# A nanobody on the helix and strand edge of a Rid family hydrolase

The surface this nanobody covers on a Rid family hydrolase from Pseudomonadota consists of one face of a helix, the edge of a neighbouring strand and the loops around them.

Target sequence: MESDDISLQTECVLNKIKGILESSGYAIDDVIQSRLYLTEIEEWQQVARIHGHYFRDSRPAFTLLHVLPFPEKKMKVAIDIVAKKRQVAINE

Starting nanobody: QVQLQESGGGLVQPGGSLRLSCAASGDISGVNPEGWYRQSPGKQRELVATITRSGPKLHVYSVKGRFTISRENAKNAWYLQMNSLKPEDTGVYYCHAAMNRDSFSWGQGTQVTVSS

In silico complex, binder last:
Amino acid sequence: MESDDISLQTECVLNKIKGILESSGYAIDDVIQSRLYLTEIEEWQQVARIHGHYFRDSRPAFTLLHVLPFPEKKMKVAIDIVAKKRQVAINE
Amino acid sequence: QVQLQESGGGLVQPGGSLRLSCAASGDISGVNPEGWYRQSPGKQRELVATITRSGPKLHVYSVKGRFTISRENAKNAWYLQMNSLKPEDTGVYYCHAAMNRDSFSWGQGTQVTVSS
């Protein structure tokens, strides 16, 4: 059940993205673009709500796409992001 | 232990393309995520792109739309497709693998030079 739950998959993916950002010297607020791919369009509102919570402060350009099934049959959501470091306070 | 080997670097003209490959060997069961960093002389090593086994990808803004990270499902390899190369992309490119939360493995680096 939980491995097939799109909401749990979305949270898992976003937590991995957060971890990647932090290990690379970025923060979640540095995300400027997010593209979310999902195989079950009927679940888009739940997935978008979870995504919105993670990015509530940064509010990146957000695109949600309905896609054909991934090669991994149980995979229902994928997320690609673009991050850009800000250079504001140091130059003041 | 995980050992990483980069390949695919070289000299290319502006606007050209290269495809970098990273081959991983050893105990890769805990490797996630995988990525590419680059370093120009006199500068800090900087992130270029990362990918996880579950699919999430991250690209930095400076390479958005030009570079694409990818991974082969059955292999212990990941790639960086580099299109529309610019002189500012010149540097040593390192593949990178996270072993666990606090440790990383790096390749030895492959030179990419973009010059006319």

Both chains are numbered sequentially, without an antibody numbering scheme. The target's helix presents V13, K16, I17, I20, L21 and S24, and its strand runs from V77 to A83. All structures and effects here are computed by comparing modelled complexes, and none is measured.

Each candidate is compared with the parent sequence, meaning the best design so far. Substitutions are always in the binder.

## CDR1 and the strand edge

Would N32K/K57P be expected to raise or lower binding to the target?

Prediction: Lower it sharply, most likely. In the parent, CDR1 residue N32 only grazes target K16, while CDR2 residue K57 lies against target D80 and makes backbone hydrogen bonds to D80 and I81. The candidate has no reliable docked structure. Proline lacks the backbone NH used in strand pairing, and a new lysine might repel K16, but the two effects cannot be separated here.

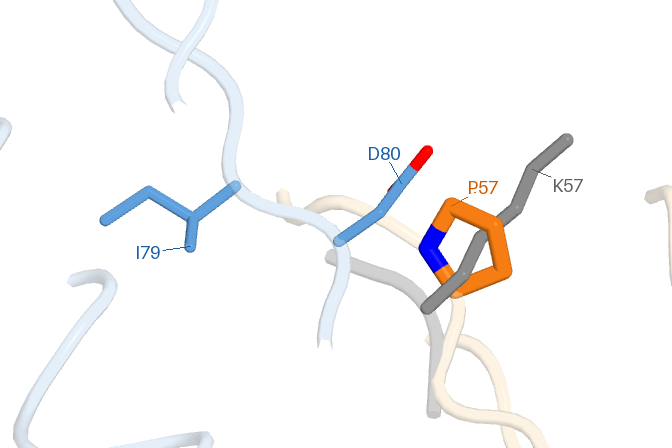
K57P overlaid on the parent's pose near I79 and D80, with the old side chain gray, the new one orange and target residues blue. Here and below, any dashes link polar atoms that lie close in one sampled model; some don't hold up in repeat predictions, and the text doesn't count them.

What does P33R mean for binding?

Prediction: Greatly reduced binding. P33 in CDR1 rests on target I20, and with arginine the complex cannot be placed with confidence. A long, charged side chain probably fits poorly against this nonpolar part of the helix.

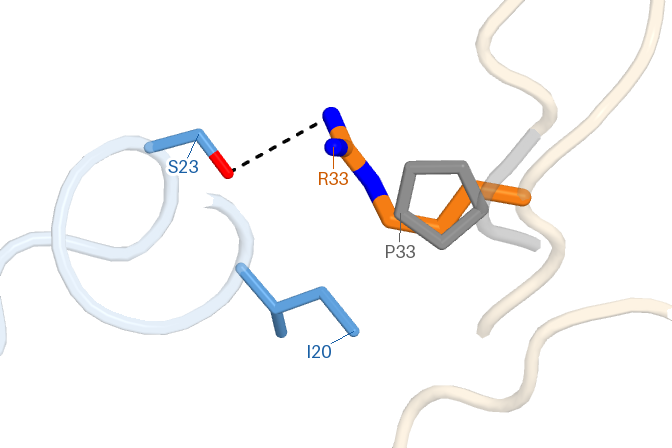
P33R beside target I20 and S23.

Does K57F gain or lose affinity compared with the parent sequence?

Prediction: It loses a great deal. No dependable pose emerges to compare with lysine's contacts at target D80 and I81. Phenylalanine gives up a positive charge beside an aspartate but can still pair its backbone, and the cause of so large a drop is unclear.

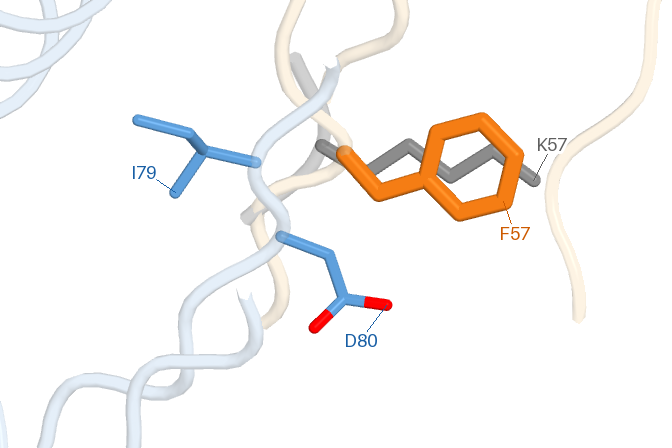
K57F beside target I79 and D80.

## CDR2 against the helix

Would P56M be preferred over the parent sequence for engaging the target?

Prediction: Yes, it should bind better. P56 in CDR2 touches target V13 and I17, whereas methionine reaches V13, K16 and I79. Its flexible, nonpolar side chain plausibly bridges helix and strand well enough to outweigh losing the I17 contact and that of binder T52 with target I20. P56M is carried forward.

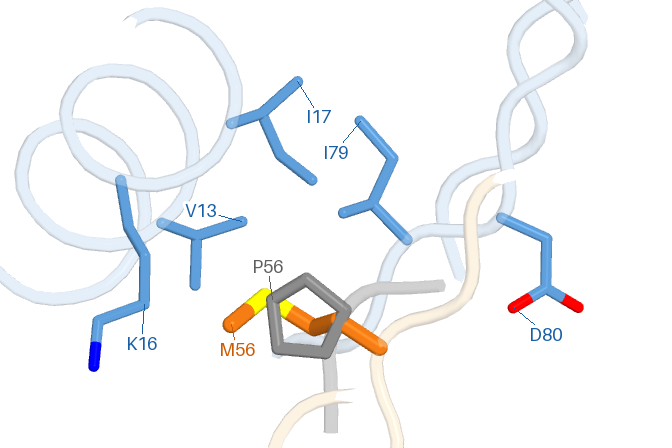
P56M among target V13, K16, I17, I79 and D80.

Is the interaction likely to be reinforced by P33T/L58I?

Prediction: Yes, likely reinforced. Threonine keeps position 33 on target I20. In CDR2, isoleucine retains leucine's contacts with target L21 and I81 and adds I20, although binder K57 loses a backbone hydrogen bond to I79. Branching nearer the backbone may suit this hydrophobic groove, but neither substitution can take the credit alone. Both join the parent sequence.

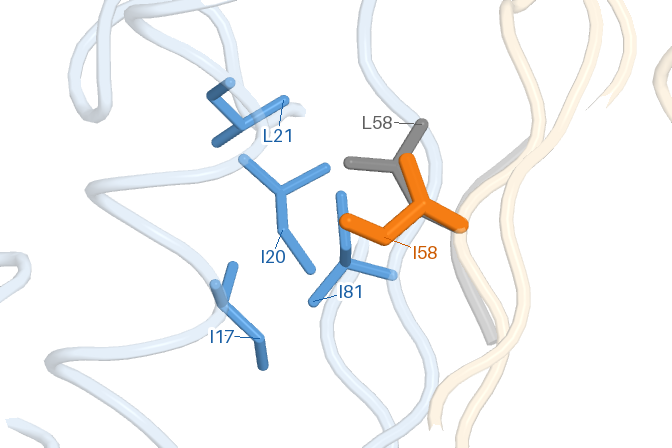
L58I among target I17, I20, L21 and I81.

Should K57H raise or lower binding?

Prediction: Lower it, most likely. Histidine keeps the backbone hydrogen bonds to target D80 and I81, adds one to I79, and both hydrogen-bonds to D80 and packs against it. These richer contacts do not explain the loss.

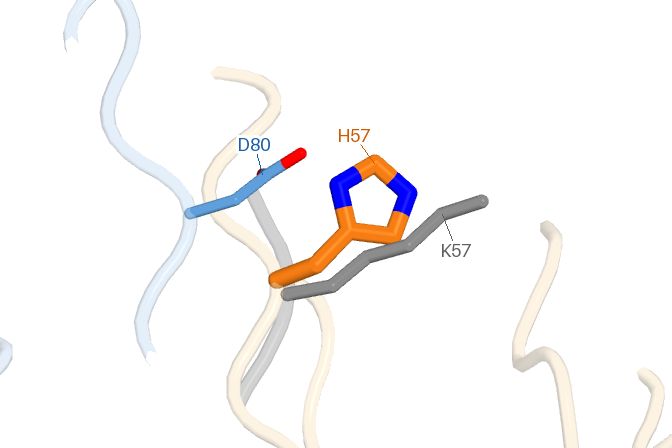
K57H beside target D80.

What is the consequence of T52S for binding?

Prediction: Enhanced binding. T52 in CDR2 presses on target K16, which the smaller serine only brushes. Binder G55 and K57 each gain backbone pairing with target I79, and M56 gains contact with I20. Binder S54 loses its packing on M75, and K57 its hydrogen bond to D80. Removing a methyl group may let the loop settle against the strand. T52S is kept.

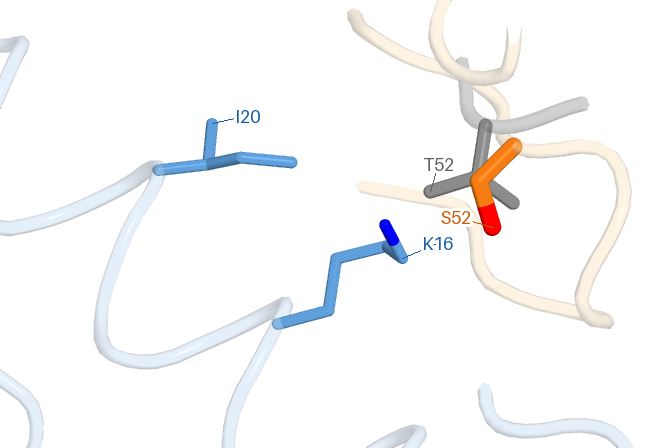
T52S near target K16 and I20.

Does T50N/I58L gain or lose affinity relative to the parent sequence?

Prediction: It loses heavily. T50 in CDR2 hardly meets target I20, whereas asparagine lies against it and hydrogen-bonds to S24. Leucine at 58 keeps target L21 and I81 but gives up I17 and I20, while binder M56 gains I79. A polar amide against I20 and thinner packing in the groove could each contribute.

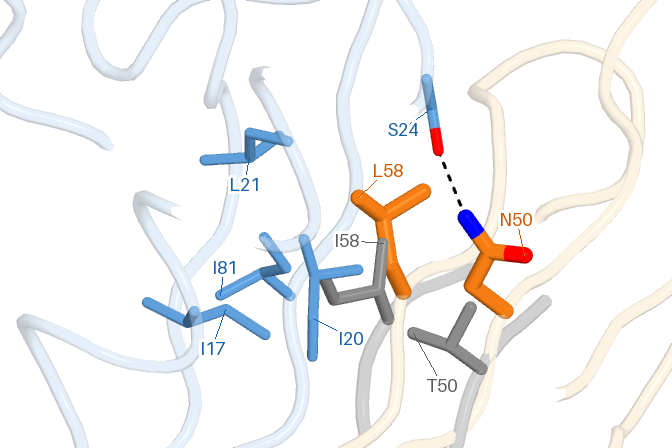
T50N/I58L among target I17, I20, L21, S24 and I81.

## The paired strand and its neighbours

Would K57P be preferred over the parent sequence?

Prediction: No, the parent should bind far better. K57 now pairs its backbone with target I79 and I81 and rests on D80, and proline leaves no credible pose. This time the substitution stands alone, supporting the inference that strand pairing needs a backbone NH here.

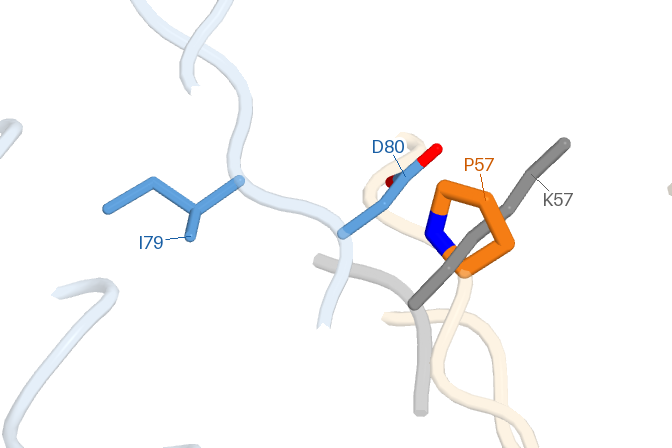
K57P overlaid on the parent's pose near target I79 and D80.

Is M56D/K57N likely to reinforce the interaction?

Prediction: No, it is likely to undermine it severely. The parent's M56 covers target V13, K16, I17 and I20, with K57 paired along the strand, but the candidate cannot be docked reliably. Burying aspartate on a largely nonpolar patch is a plausible cost, though asparagine's share is unknown.

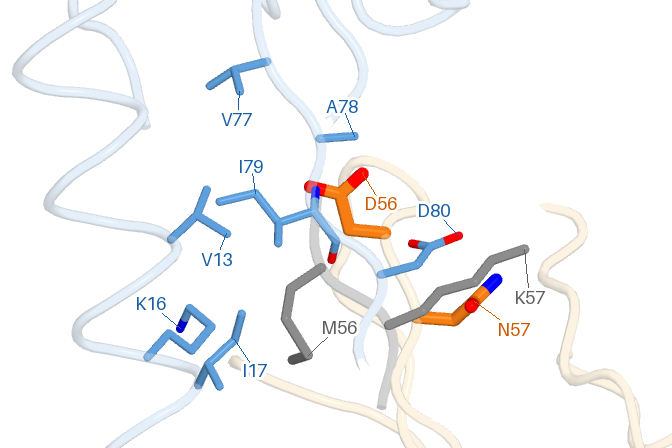
M56D/K57N overlaid on the parent's pose near target V13, K16, I17 and V77 to D80.

Would K57Y be expected to raise or lower binding?

Prediction: Neither; binding likely stays about the same. Like lysine, tyrosine pairs with target I79 and I81 and lies on D80, although binder M56 loses V13. A positive charge therefore seems dispensable. Nor can an aromatic ring alone explain the result for K57F, which has a different parent.

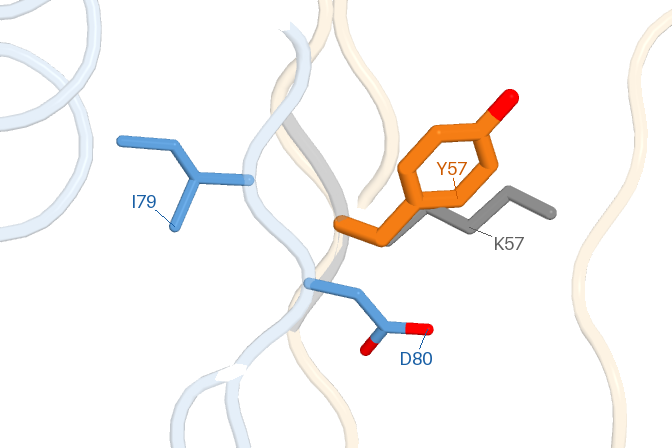
K57Y beside target I79 and D80.

How does T50K affect binding?

Prediction: Binding is greatly reduced. Lysine packs against target I20, which threonine only skims. As with asparagine, a larger polar side chain at 50 accompanies a large loss, suggesting that this hydrophobic spot accommodates such groups poorly.

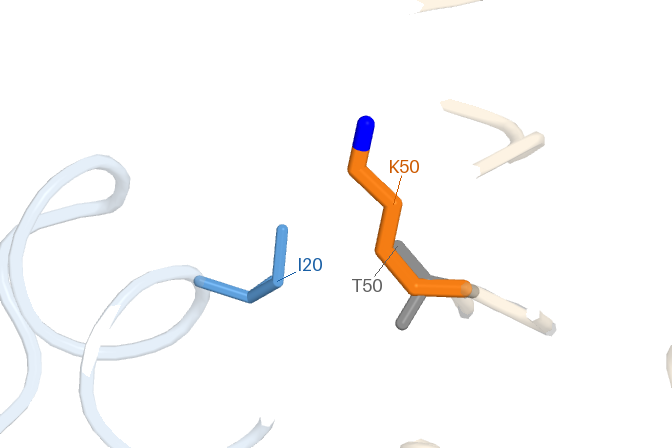
T50K beside target I20.

Does R53T gain or lose affinity?

Prediction: Neither; affinity is roughly conserved. R53 in CDR2 has only glancing contact with target E72 and M75, and threonine keeps just that with M75. Any attraction between arginine and E72 apparently matters little.

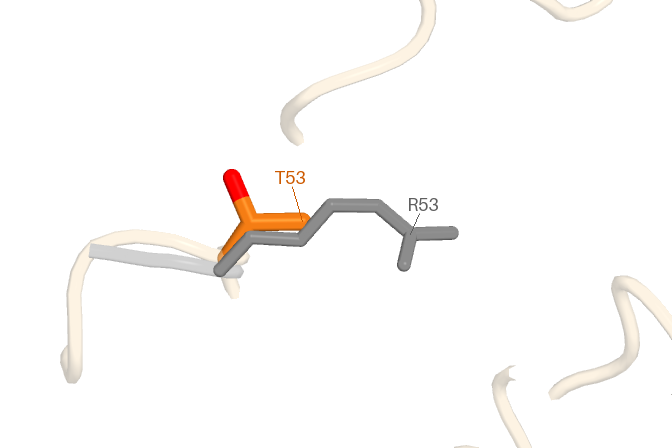
R53T, with no target residue close enough to be drawn.

Would K57V be preferred over the parent sequence?

Prediction: No; neither is expected to bind appreciably better. Valine, well suited to strands, preserves the pairing with target I79 and I81 and the contact with D80, while binder M56 loses V13. Very different side chains can apparently support the same backbone bonds.

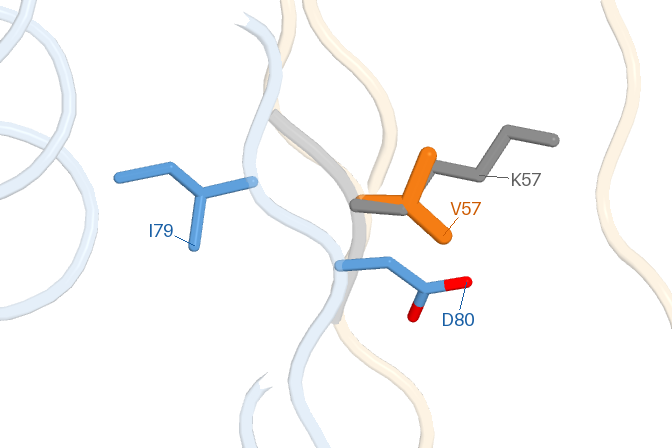
K57V beside target I79 and D80.

## The groove and its rim

Is the interaction likely to be reinforced by G55S/I58L?

Prediction: No, likely left much as it is. Serine in the CDR2 turn keeps glycine's backbone bond to target I79 and adds contact with M75. Leucine again gives up I17 and I20, binder M56 loses V13, and K57 regains a hydrogen bond to D80. Unless serine is compensating, leucine is tolerable, which points toward T50N as the main cost in T50N/I58L.

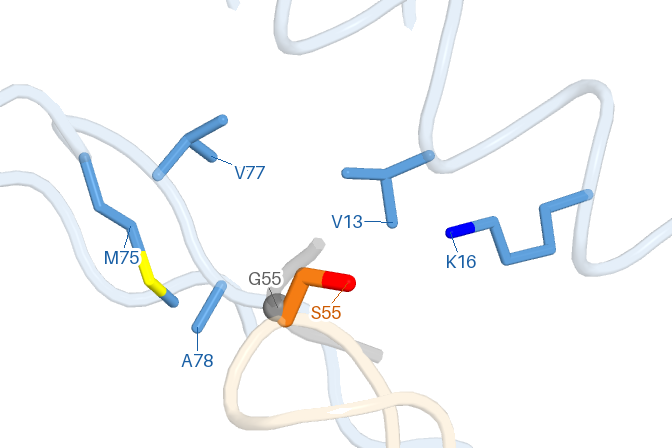
G55S near target V13, K16, M75, V77 and A78.

Should I58F raise or lower binding?

Prediction: Lower it steeply, most likely. Isoleucine nestles among target I17, I20, L21 and I81, and phenylalanine yields no trustworthy pose. The rigid ring is probably too large for a groove that accepts isoleucine or leucine.

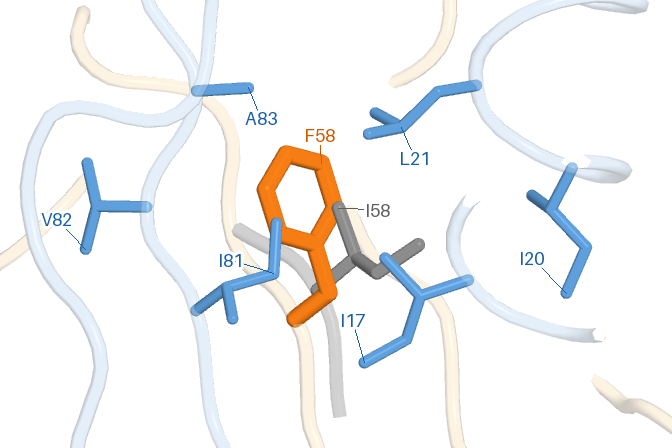
I58F overlaid on the parent's pose near target I17, I20, L21 and I81 to A83.

What does S54T do to binding?

Prediction: Binding is essentially unaltered. At this position in the CDR2 turn, both serine and threonine lie lightly against target V13, K16, M75 and V77. The extra methyl group seems neither to fill a cavity nor to clash.

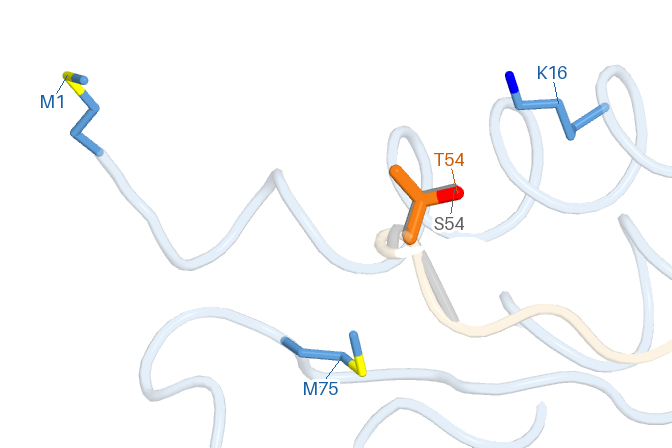
S54T near target M1, K16 and M75.

Does N32G gain or lose affinity compared with the parent sequence?

Prediction: Neither; affinity is about the same. Asparagine only grazes target K16, and glycine makes no lasting contact, so this CDR1 side chain appears to contribute little.

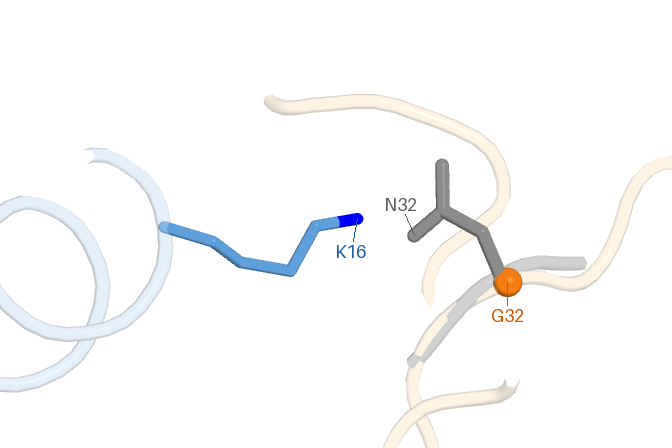
N32G near target K16.

## What the target wants from a binder

The best design overall carries P33T, T52S, P56M and L58I. Its interface is modelled with confidence, and it is predicted to bind far better than the starting nanobody.

Final sequence: QVQLQESGGGLVQPGGSLRLSCAASGDISGVNTEGWYRQSPGKQRELVATISRSGMKIHVYSVKGRFTISRENAKNAWYLQMNSLKPEDTGVYYCHAAMNRDSFSWGQGTQVTVSS

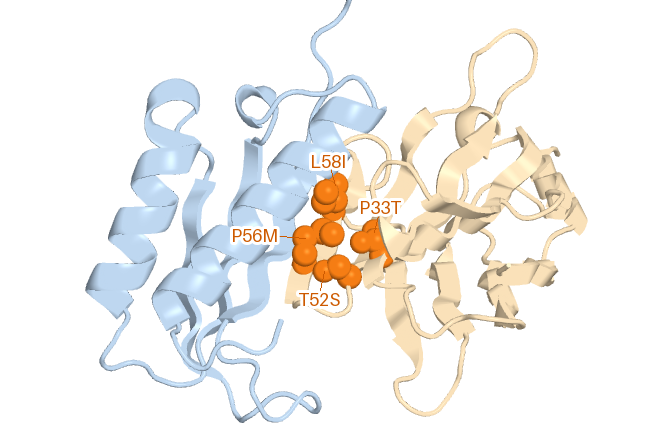
The final complex, with the target pale blue, the binder pale orange and side chains that differ from the start as orange spheres.

The predictions favor a CDR2 that pairs with the target's strand while covering the hydrophobic face of its helix. The backbones of binder G55, K57, H59 and framework Y61 bond to target I79, I81 and A83. The framework extends the interface, with L47 on target S24, V60 on Y26, Y61 on I32, V82 and K84, and K64 on V82. No candidate varies those four binder residues or H59.

Among side chains, the predictions favor flexible, nonpolar methionine at binder position 56, over target V13, K16, I17 and I20. Position 58 suits a branched aliphatic residue, with isoleucine reaching I17, I20, L21 and I81. Small residues suit the neighbouring positions: serine at 52 and threonine at 33 and 50. Lysine, tyrosine and valine serve about equally at 57, and positions 32, 53 and 54 tolerate the single substitutions tried.

The predictions argue against proline at 57, phenylalanine at 58, and long, charged side chains at 33 or 50 beside target I20. Phenylalanine and histidine at 57 also fare poorly in their earlier parents, for unclear reasons. Asparagine at 50 and aspartate at 56 are suspect, though each appears only alongside another substitution.